# Fitting an antibody to a ferredoxin surface

Exposed methionine and leucine side chains invite a binder to bury them, but when acidic residues lie alongside, covering the patch risks stripping water from charges that then need new partners. That was the problem this site on a bacterial ferredoxin posed for an antibody Fv. All structures and binding outcomes here were computed, not measured.

Target sequence: MSKYKITIDKNRCVGSTLCMMEAPDIFALDEEHQARVDNPDSDDDEGILAAAHACPMNAIFIEEIATGKRIWPRA

Starting antibody: VH: EVQLVESGGGLVQPGGSLRLSCAASGFTVSKDVMHWVRQAPGKGLEWVGALFPKGLLIYNSNLKSRFTISRDTSKNTVYLQMNSLRAEDTAVYYCARQVGRYYRYGRFYWGQGTLVTVSS VL: DIQMTQSPSSLSASVGDRVTITCRASESVVYLLSWYQQKPGKAPKLLIYNTDNLQSGVPSRFSGSGSGTDFTLTISSLQPEDFATYYCKQYLKPPRTFGQGTKVEIK

Modelled complex:
Amino acid sequence: MSKYKITIDKNRCVGSTLCMMEAPDIFALDEEHQARVDNPDSDDDEGILAAAHACPMNAIFIEEIATGKRIWPRA
Amino acid sequence: EVQLVESGGGLVQPGGSLRLSCAASGFTVSKDVMHWVRQAPGKGLEWVGALFPKGLLIYNSNLKSRFTISRDTSKNTVYLQMNSLRAEDTAVYYCARQVGRYYRYGRFYWGQGTLVTVSS
Amino acid sequence: DIQMTQSPSSLSASVGDRVTITCRASESVVYLLSWYQQKPGKAPKLLIYNTDNLQSGVPSRFSGSGSGTDFTLTISSLQPEDFATYYCKQYLKPPRTFGQGTKVEIK
């Protein structure tokens, strides 16, 4: 059970594939060469955060489900 | 010790086909991003494409229609199938491993390469 | 495709010299730029990734800087083993593309 909600900002994503390198079981590339979340219920919290931090465009938004607090990107 | 050994290079006629192999040891090919990069004699490096752990294939757009990357996990080997070969495909072909997880995506390991010569 | 242009194409230098090589991208690559060293008959070797992060085992005389479209590799005091060809590579987005290379030769 994931403690994070993962959202991809398609306006920011340039298809770098770094998220898929960091968390290959969670992120994939869609038909438009942008990131997609394939395993939103993953409990790999470290992999989720590493992928979000690796994205050069800060396109991966992480929200803590219990509180609604945005964890990444930081404002 | 991570090792990558390319093989299958040689002389081939224009229009021909050749399959290169990249035998890996010290890691599992299906868990990392595997790349092919080529270098024409006396020239610079050109990225050919990559195969990701979950099967995503991304190619250099100039080569996409003629080259195919695949793997055989039981042999821990990555392949480059090259079709409709041209003289400009003459190069040393390298395979490379890119470690991706947990902030290690900058780590890149190369094989020693195999020479493909396309000549009449 | 993002094109990478290195300058100079070659240079001659003596042991102990400070060497600077530049790499310009045709559009911003943010900081997703790496540097490779290649000696004749050998595969390339990664030196620097993400602009300025030294790969493990690479001597501290190598450094990188820059952002966006303009990047620099610096060798603070050239050593005999540093005579090689150097390549930059962008990996912001596919296709990954290399600069044409800079050959560093002994003067």
């Amino acid at each position: 059970m994931s403690k994070y909600k993962i959202t991809i900002d398609k306006n920011r994503c340039v298809g770098s594939t770094l998220c898929m390198m960091e968390a290959p079981d969670i992120f994939a590339l869609d038909e438009e060469h942008q990131a997609r979340v394939d395993n939103p219920d993953s409990d790999d919290d470290e992999g989720i955060l590493a992928a979000a931090h690796a994205c050069p465009m800060n396109a991966i938004f992480i929200e803590e489900i219990a509180t609604g607090k945005r964890i990444w990107p930081r404002a | 010790e991570v090792q990558l050994v390319e093989s299958g290079g040689g002389l081939v006629q224009p229009g021909g086909s050749l399959r290169l192999s990249c035998a890996a040891s010290g890691f599992t090919v299906s868990k990392d991003v595997m790349h092919w990069v080529r270098q024409a004699p006396g020239k610079g490096l050109e990225w050919v494409g990559a195969l990701f752990p979950k099967g995503l294939l991304i190619y250099n757009s100039n080569l996409k229609s003629r080259f195919t990357i695949s793997r055989d996990t039981s042999k821990n080997t990555v392949y480059l199938q090259m079709n409709s070969l041209r003289a400009e495909d003459t190069a040393v072909y390298y395979c490379a491993r890119q470690v991706g997880r947990y902030y290690r995506y900058g780590r890149f390991y190369w094989g020693q390469g195999t020479l493909v010569t396309v000549s009449s | 495709d993002i094109q990478m242009t290195q300058s100079p194409s070659s240079l001659s230098a003596s042991v102990g010299d400070r060497v600077t090589i530049t790499c310009r991208a045709s559009e911003s690559v943010v900081y997703l730029l790496s540097w490779y060293q290649q000696k004749p008959g050998k595969a390339p070797k990664l030196l620097i990734y993400n602009t300025d992060n030294l790969q493990s085992g690479v001597p501290s005389r190598f450094s990188g800087s820059g952002s966006g479209t303009d990047f620099t590799l610096t060798i603070s005091s050239l050593q005999p083993e540093d005579f090689a060809t150097y390549y930059c590579k962008q990996y912001l987005k596919p296709p990954r593309t290399f600069g044409q290379g800079t050959k560093v030769e002994i003067k």

Numbering runs sequentially along each chain and follows no antibody scheme. Antibody residues carry a VH or VL label, and unlabelled residues belong to the ferredoxin. Each variant was built on the running best, initially the starting antibody, and compared with it.

## Around the target's Met20 and Leu18

The antibody was first modified through VH L56I, and its predicted affinity fell sharply. VH Leu56 had rested against Met20 and Leu29, whereas the variant could not be placed reliably on the target. Isoleucine branches closer to the backbone, so shape may have mattered here as much as hydrophobicity.

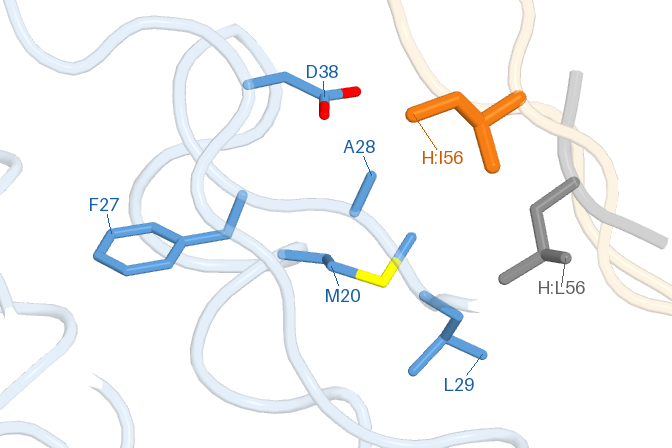
VH L56I near the target's Met20 and Leu29, with the old side chain gray, the new one orange and target residues blue. Dashes in these pictures mark polar contacts in a single prediction; the text follows the consensus of the predictions, so the two can differ.

When VH L56I + VH Y105L + VL R96K were made together, predicted binding went down steeply. Originally, VH Tyr105 had covered Leu18 and Ala54, and VL Arg96 had hydrogen-bonded to Thr17 and the Ser16 backbone. No dependable complex emerged, and since the isoleucine was damaging alone, the other substitutions could not be judged.

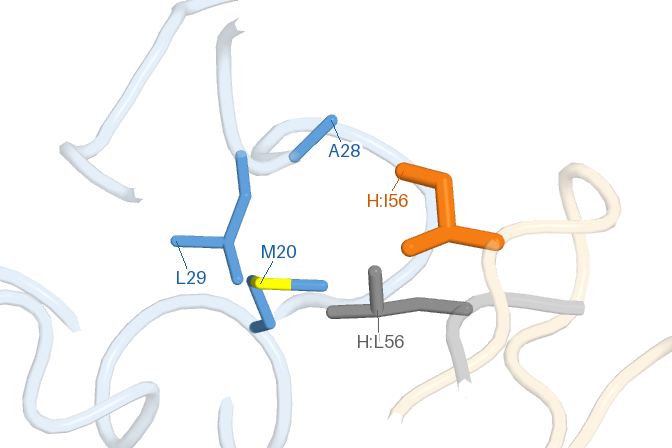
VH L56I beside the target's Met20, Ala28 and Leu29.

For the VH F52N + VH Y105R + VL V30W variant, computed binding strength shrank greatly. VH Phe52 had lain across Thr17, Met20 and Met21, while VL Val30 had grazed Pro56 and Met57. Losing two aromatic rings from largely nonpolar contacts could have been costly, as could the bulky tryptophan, but the resulting structure was too uncertain to say.

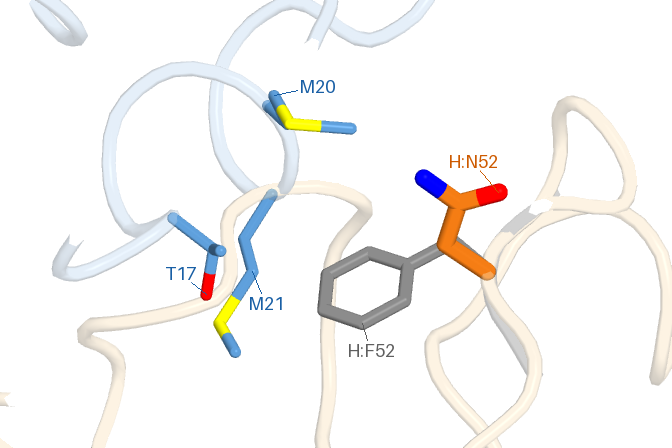
VH F52N, overlaid on the earlier design's pose, with the target's Thr17, Met20 and Met21.

VH R104H + VH Y105L: a worse binder, by prediction. VH Arg104 had only brushed Glu22, so removing the VH Tyr105 ring from Leu18 and Ala54 was the more obvious suspect. That remained a guess, with two changes and no trustworthy placement.

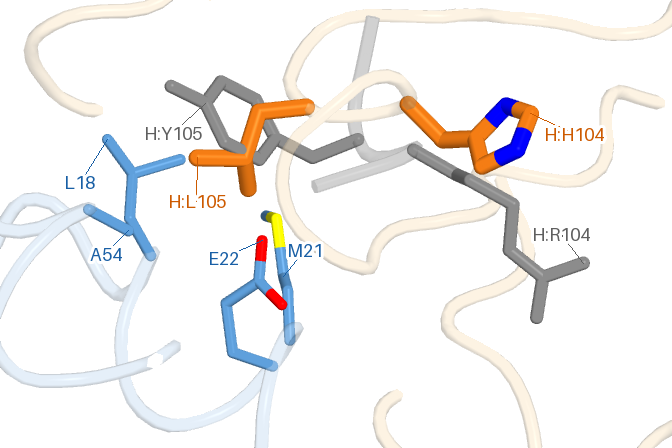
VH R104H + VH Y105L near the target's Leu18, Met21, Glu22 and Ala54.

## The third loops, facing Thr17 and Glu22

The model output for VL Y91G was impaired binding. VL Tyr91 had scarcely reached Ser16, and glycine made no lasting contact. Elsewhere, VL Lys93 gained contact with Val14 and VH Tyr103 left Ala50. The ring may have braced the antibody's own loops, a job that flexible glycine would do poorly.

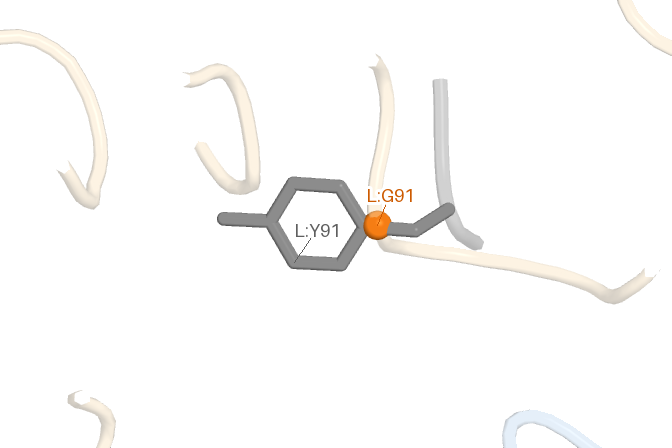
VL Y91G, with no target residue close enough to be drawn.

With VH Y105H + VL P94Y, predicted binding went up. VH His105 kept the contacts with Leu18 and Ala54 and added a hydrogen bond to Glu22. Where VL Pro94 had skimmed Gly15, tyrosine lay against Thr17 and hydrogen-bonded to it, while VL Arg96 lost its own bond to that threonine. VL Lys93 also met Val14, although VH Lys54 left Pro24 and VH Tyr102 left Glu46.

Both new rings could cover surface while satisfying a polar group, which plausibly suited this mixed site, though neither was tested alone. This variant became the running best.

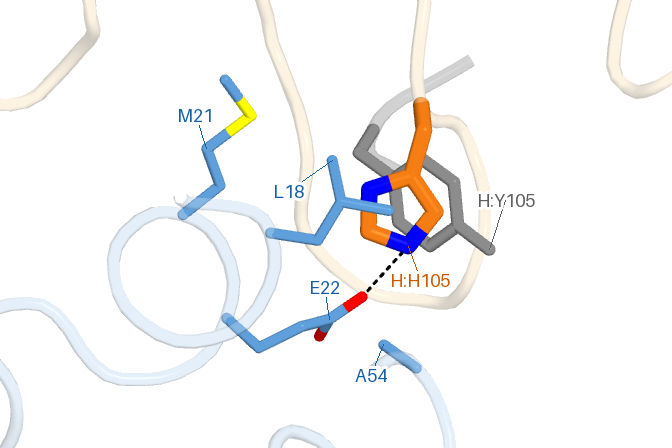
VH Y105H among the target's Leu18, Met21, Glu22 and Ala54.

The next modification came through VH G100E + VH R101K + VL K93R, and modelled affinity dropped a long way. VH Gly100 had sat at the edge of Met21 and Glu22, VH Arg101 had bonded to the Glu22 backbone, and VL Lys93 had touched Val14. A new carboxylate near Glu22 might have been repelled, but there was no reliable structure to check.

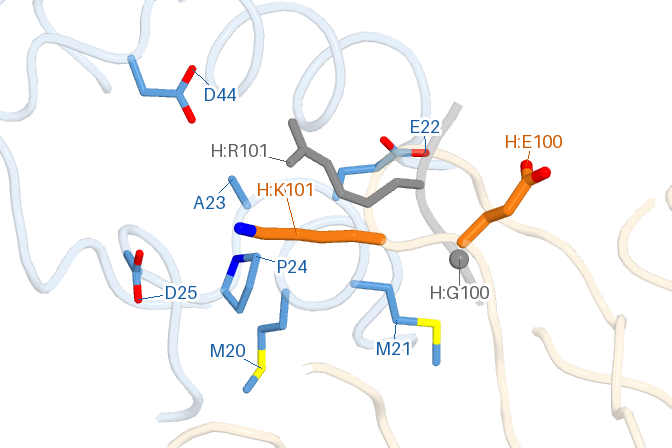
VH G100E + VH R101K, overlaid on the earlier design's pose, near the target's Met21, Glu22 and Asp44.

Making VH L56F + VL Y94R sent predicted binding far down. The pair replaced both the leucine against Met20 and Leu29 and the tyrosine bonded to Thr17, and the docking became uncertain. Crowding by phenylalanine and loss of the tyrosine's fit were both plausible causes.

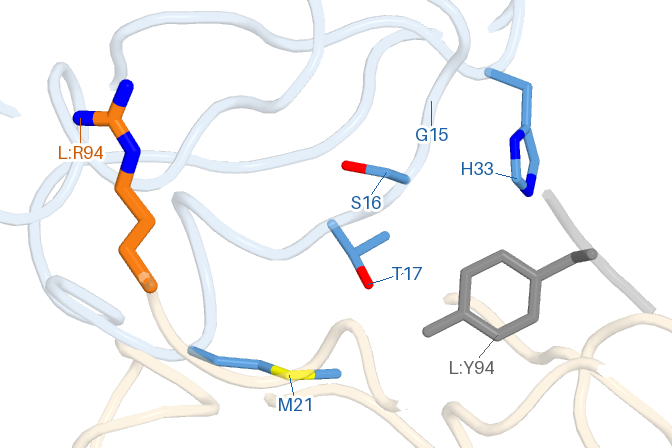
VL Y94R, overlaid on the earlier design's pose, near the target's Ser16, Thr17 and His33.

For VH G100K, the expected strength of binding shrank. Lysine reached Met21 more fully than glycine had, but VH Arg101 lost its hold on Glu22 and the VH Tyr102 backbone lost its hydrogen bond there. The long side chain seemed to buy its contact by disturbing the loop.

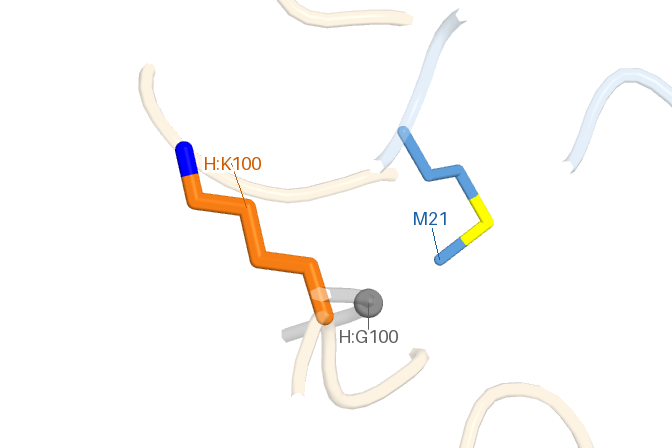
VH G100K beside the target's Met21.

VH G100N + VL R96K: a much worse binder in the prediction. VH Asn100 settled against Met21, VL Lys96 did not keep arginine's bond to the Ser16 backbone, and VH Tyr103 lost its hydrogen bond to His53. These modest changes did not clearly explain so large a drop.

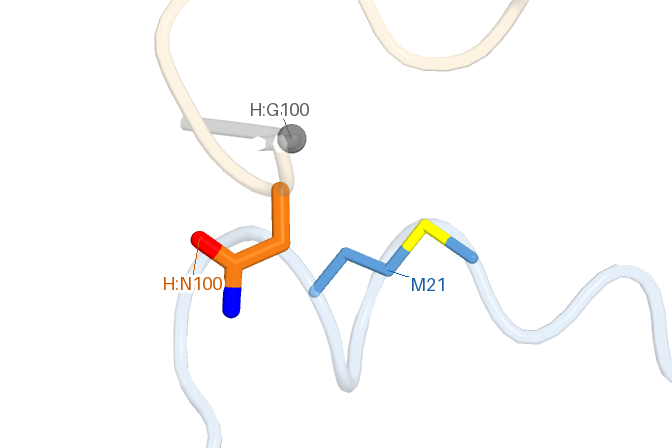
VH G100N beside the target's Met21.

The model output for VH Y103F was essentially unaltered binding, and the running best kept its tyrosine. Phenylalanine gave up the hydrogen bond to His53 but still lay against His53 and Ala54, added Ala50, and preserved the backbone bond to Glu22. The hydroxyl appeared dispensable, or the extra packing made up for it.

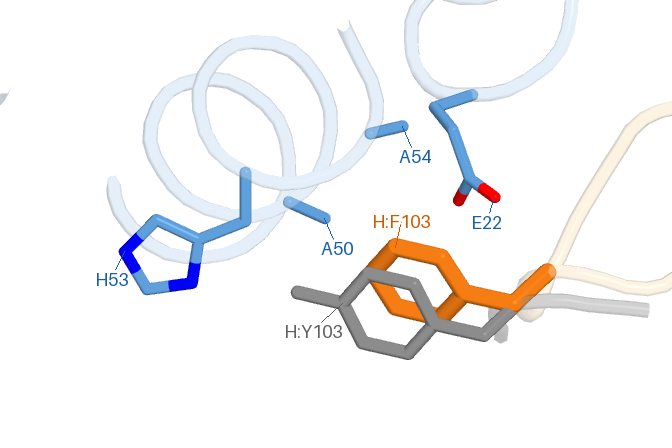
VH Y103F with the target's Glu22, Ala50, His53 and Ala54.

## The VH loops around Met21 and Asp25

With VH I58L + VH G100A + VH Y102G, computed binding went up, and all three were carried forward. VH Leu58 touched His33 as isoleucine had, VH Ala100 turned a glancing contact with Met21 into packing, and VH Gly102 kept the backbone bond to Glu22. VH Lys54 also regained Pro24. A methyl group may have reached Met21 without the disruption that lysine brought, but no variant isolated its share of the gain.

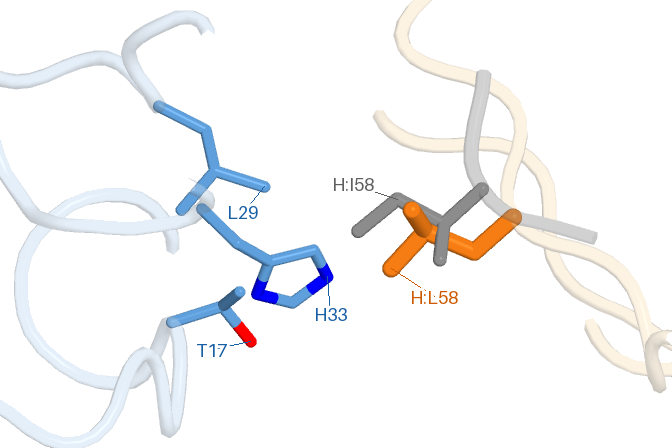
VH I58L near the target's Thr17, Leu29 and His33.

The new running best was modified through VH V33I + VH Y103H, and its predicted affinity fell heavily. VH Val33 had pressed on Met21, and VH Tyr103 on Ala50 and His53. An extra carbon might have crowded the methionine, or the smaller, more polar ring might have covered the helix less well. No convincing pose emerged to separate these ideas.

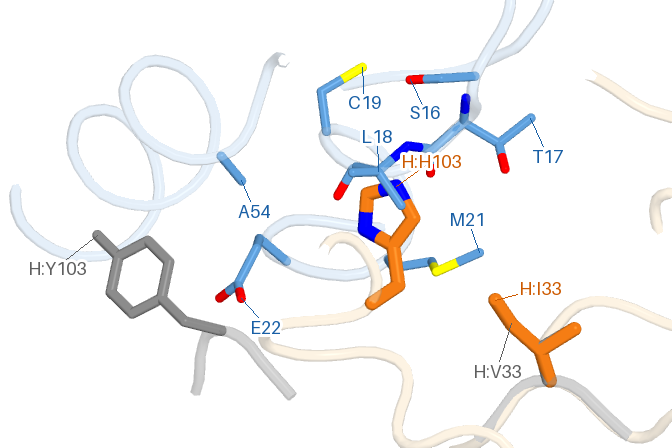
VH V33I + VH Y103H, overlaid on the earlier design's pose, near the target's Met21, Glu22 and Ala54.

When VH P53V was made, modelled binding went down. Valine touched Pro24, whereas VH Pro53 had no consistent target contact in the running best, so the contacts did not explain the loss. Proline's rigid backbone may have helped shape the loop.

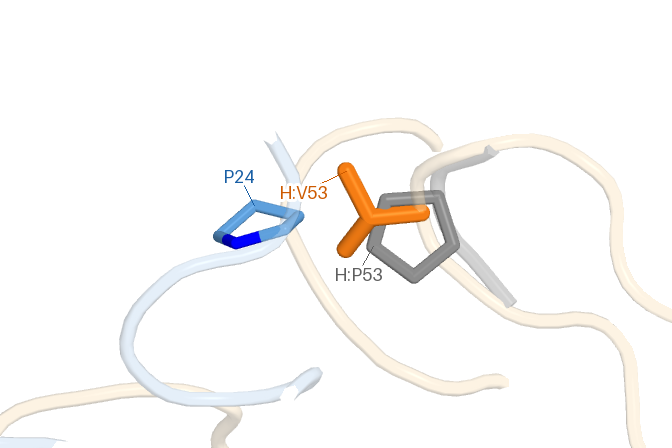
VH P53V beside the target's Pro24.

For the VH K54D variant, predicted binding strength shrank drastically. VH Lys54 had lain along Pro24 and Asp25 and formed a salt bridge with the latter. The variant's placement was unreliable, but reversing the charge probably turned that attraction into repulsion.

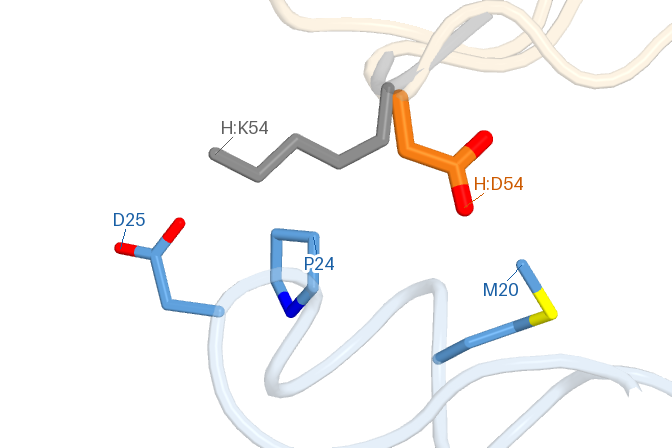
VH K54D, overlaid on the earlier design's pose, with the target's Met20, Pro24 and Asp25.

VH Q98M + VH G102S: a weaker predicted binder. VH Met98 contacted Met21 as glutamine had, but VH Ser102 lost glycine's backbone bond to Glu22. VH Arg101 gained a backbone bond to Met21, while VH Tyr103 slipped off His53 and VH Lys54 off Pro24. This suggested a shift in the loops, which either substitution could have caused.

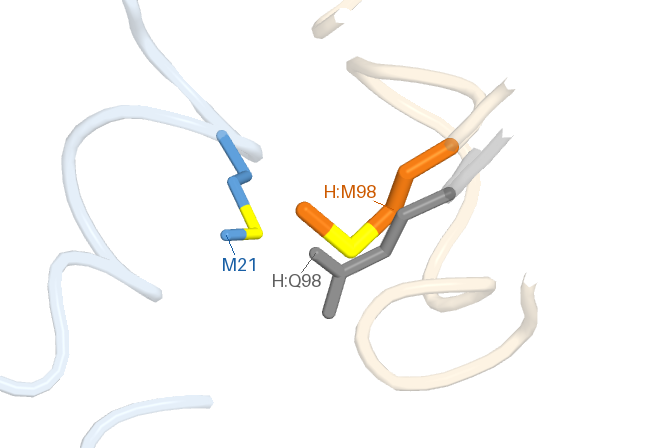
VH Q98M beside the target's Met21.

## The VL loop beside Ser16

The model output for VL R96Y was improved binding, and the substitution was kept. Arginine's hydrogen bond to the Ser16 backbone disappeared, and tyrosine only grazed Met21, so direct contacts did not account for the gain. Removing a partly buried charge or supporting neighbouring loops might have helped.

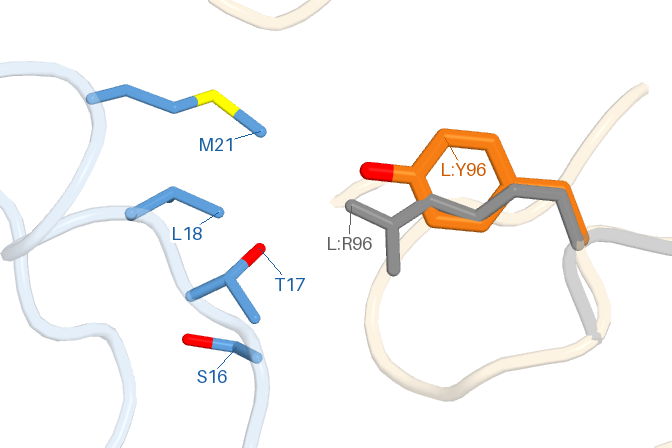
VL R96Y near the target's Ser16, Thr17, Leu18 and Met21.

## The whole interface

The best design overall carried VH I58L + VH G100A + VH Y102G + VH Y105H + VL P94Y + VL R96Y. It was predicted to bind far better than the starting antibody, with a confidently modelled interface.

Final antibody: VH: EVQLVESGGGLVQPGGSLRLSCAASGFTVSKDVMHWVRQAPGKGLEWVGALFPKGLLLYNSNLKSRFTISRDTSKNTVYLQMNSLRAEDTAVYYCARQVARGYRHGRFYWGQGTLVTVSS VL: DIQMTQSPSSLSASVGDRVTITCRASESVVYLLSWYQQKPGKAPKLLIYNTDNLQSGVPSRFSGSGSGTDFTLTISSLQPEDFATYYCKQYLKYPYTFGQGTKVEIK

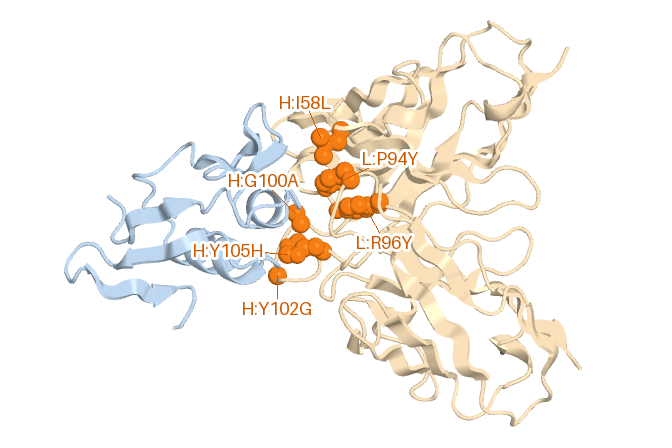
The final complex, with the target pale blue, the antibody pale orange and side chains that differ from the start as orange spheres.

The predictions favored close packing around Met21, supplied by VH Val33, VH Phe52, VH Gln98 and a small VH Ala100, with VH Leu56 covering Met20 and Leu29. VL Leu32 and VL Leu92 extended the nonpolar cover to Pro56, though neither was varied. The favored polar partners were VH Lys54 for Asp25, VL Tyr94 for Thr17, and VH His105 together with the backbones of VH Gly102 and VH Tyr103 for Glu22. Tyrosine or phenylalanine served at VH 103, and tyrosine was preferred to arginine at VL 96.

The predictions argued against isoleucine at VH 56, an acid at VH 54, lysine at VH 100, valine for VH Pro53 and glycine for VL Tyr91. Overall, they favored covering the nonpolar patch while keeping its neighbouring acids paired and the antibody's loops in shape.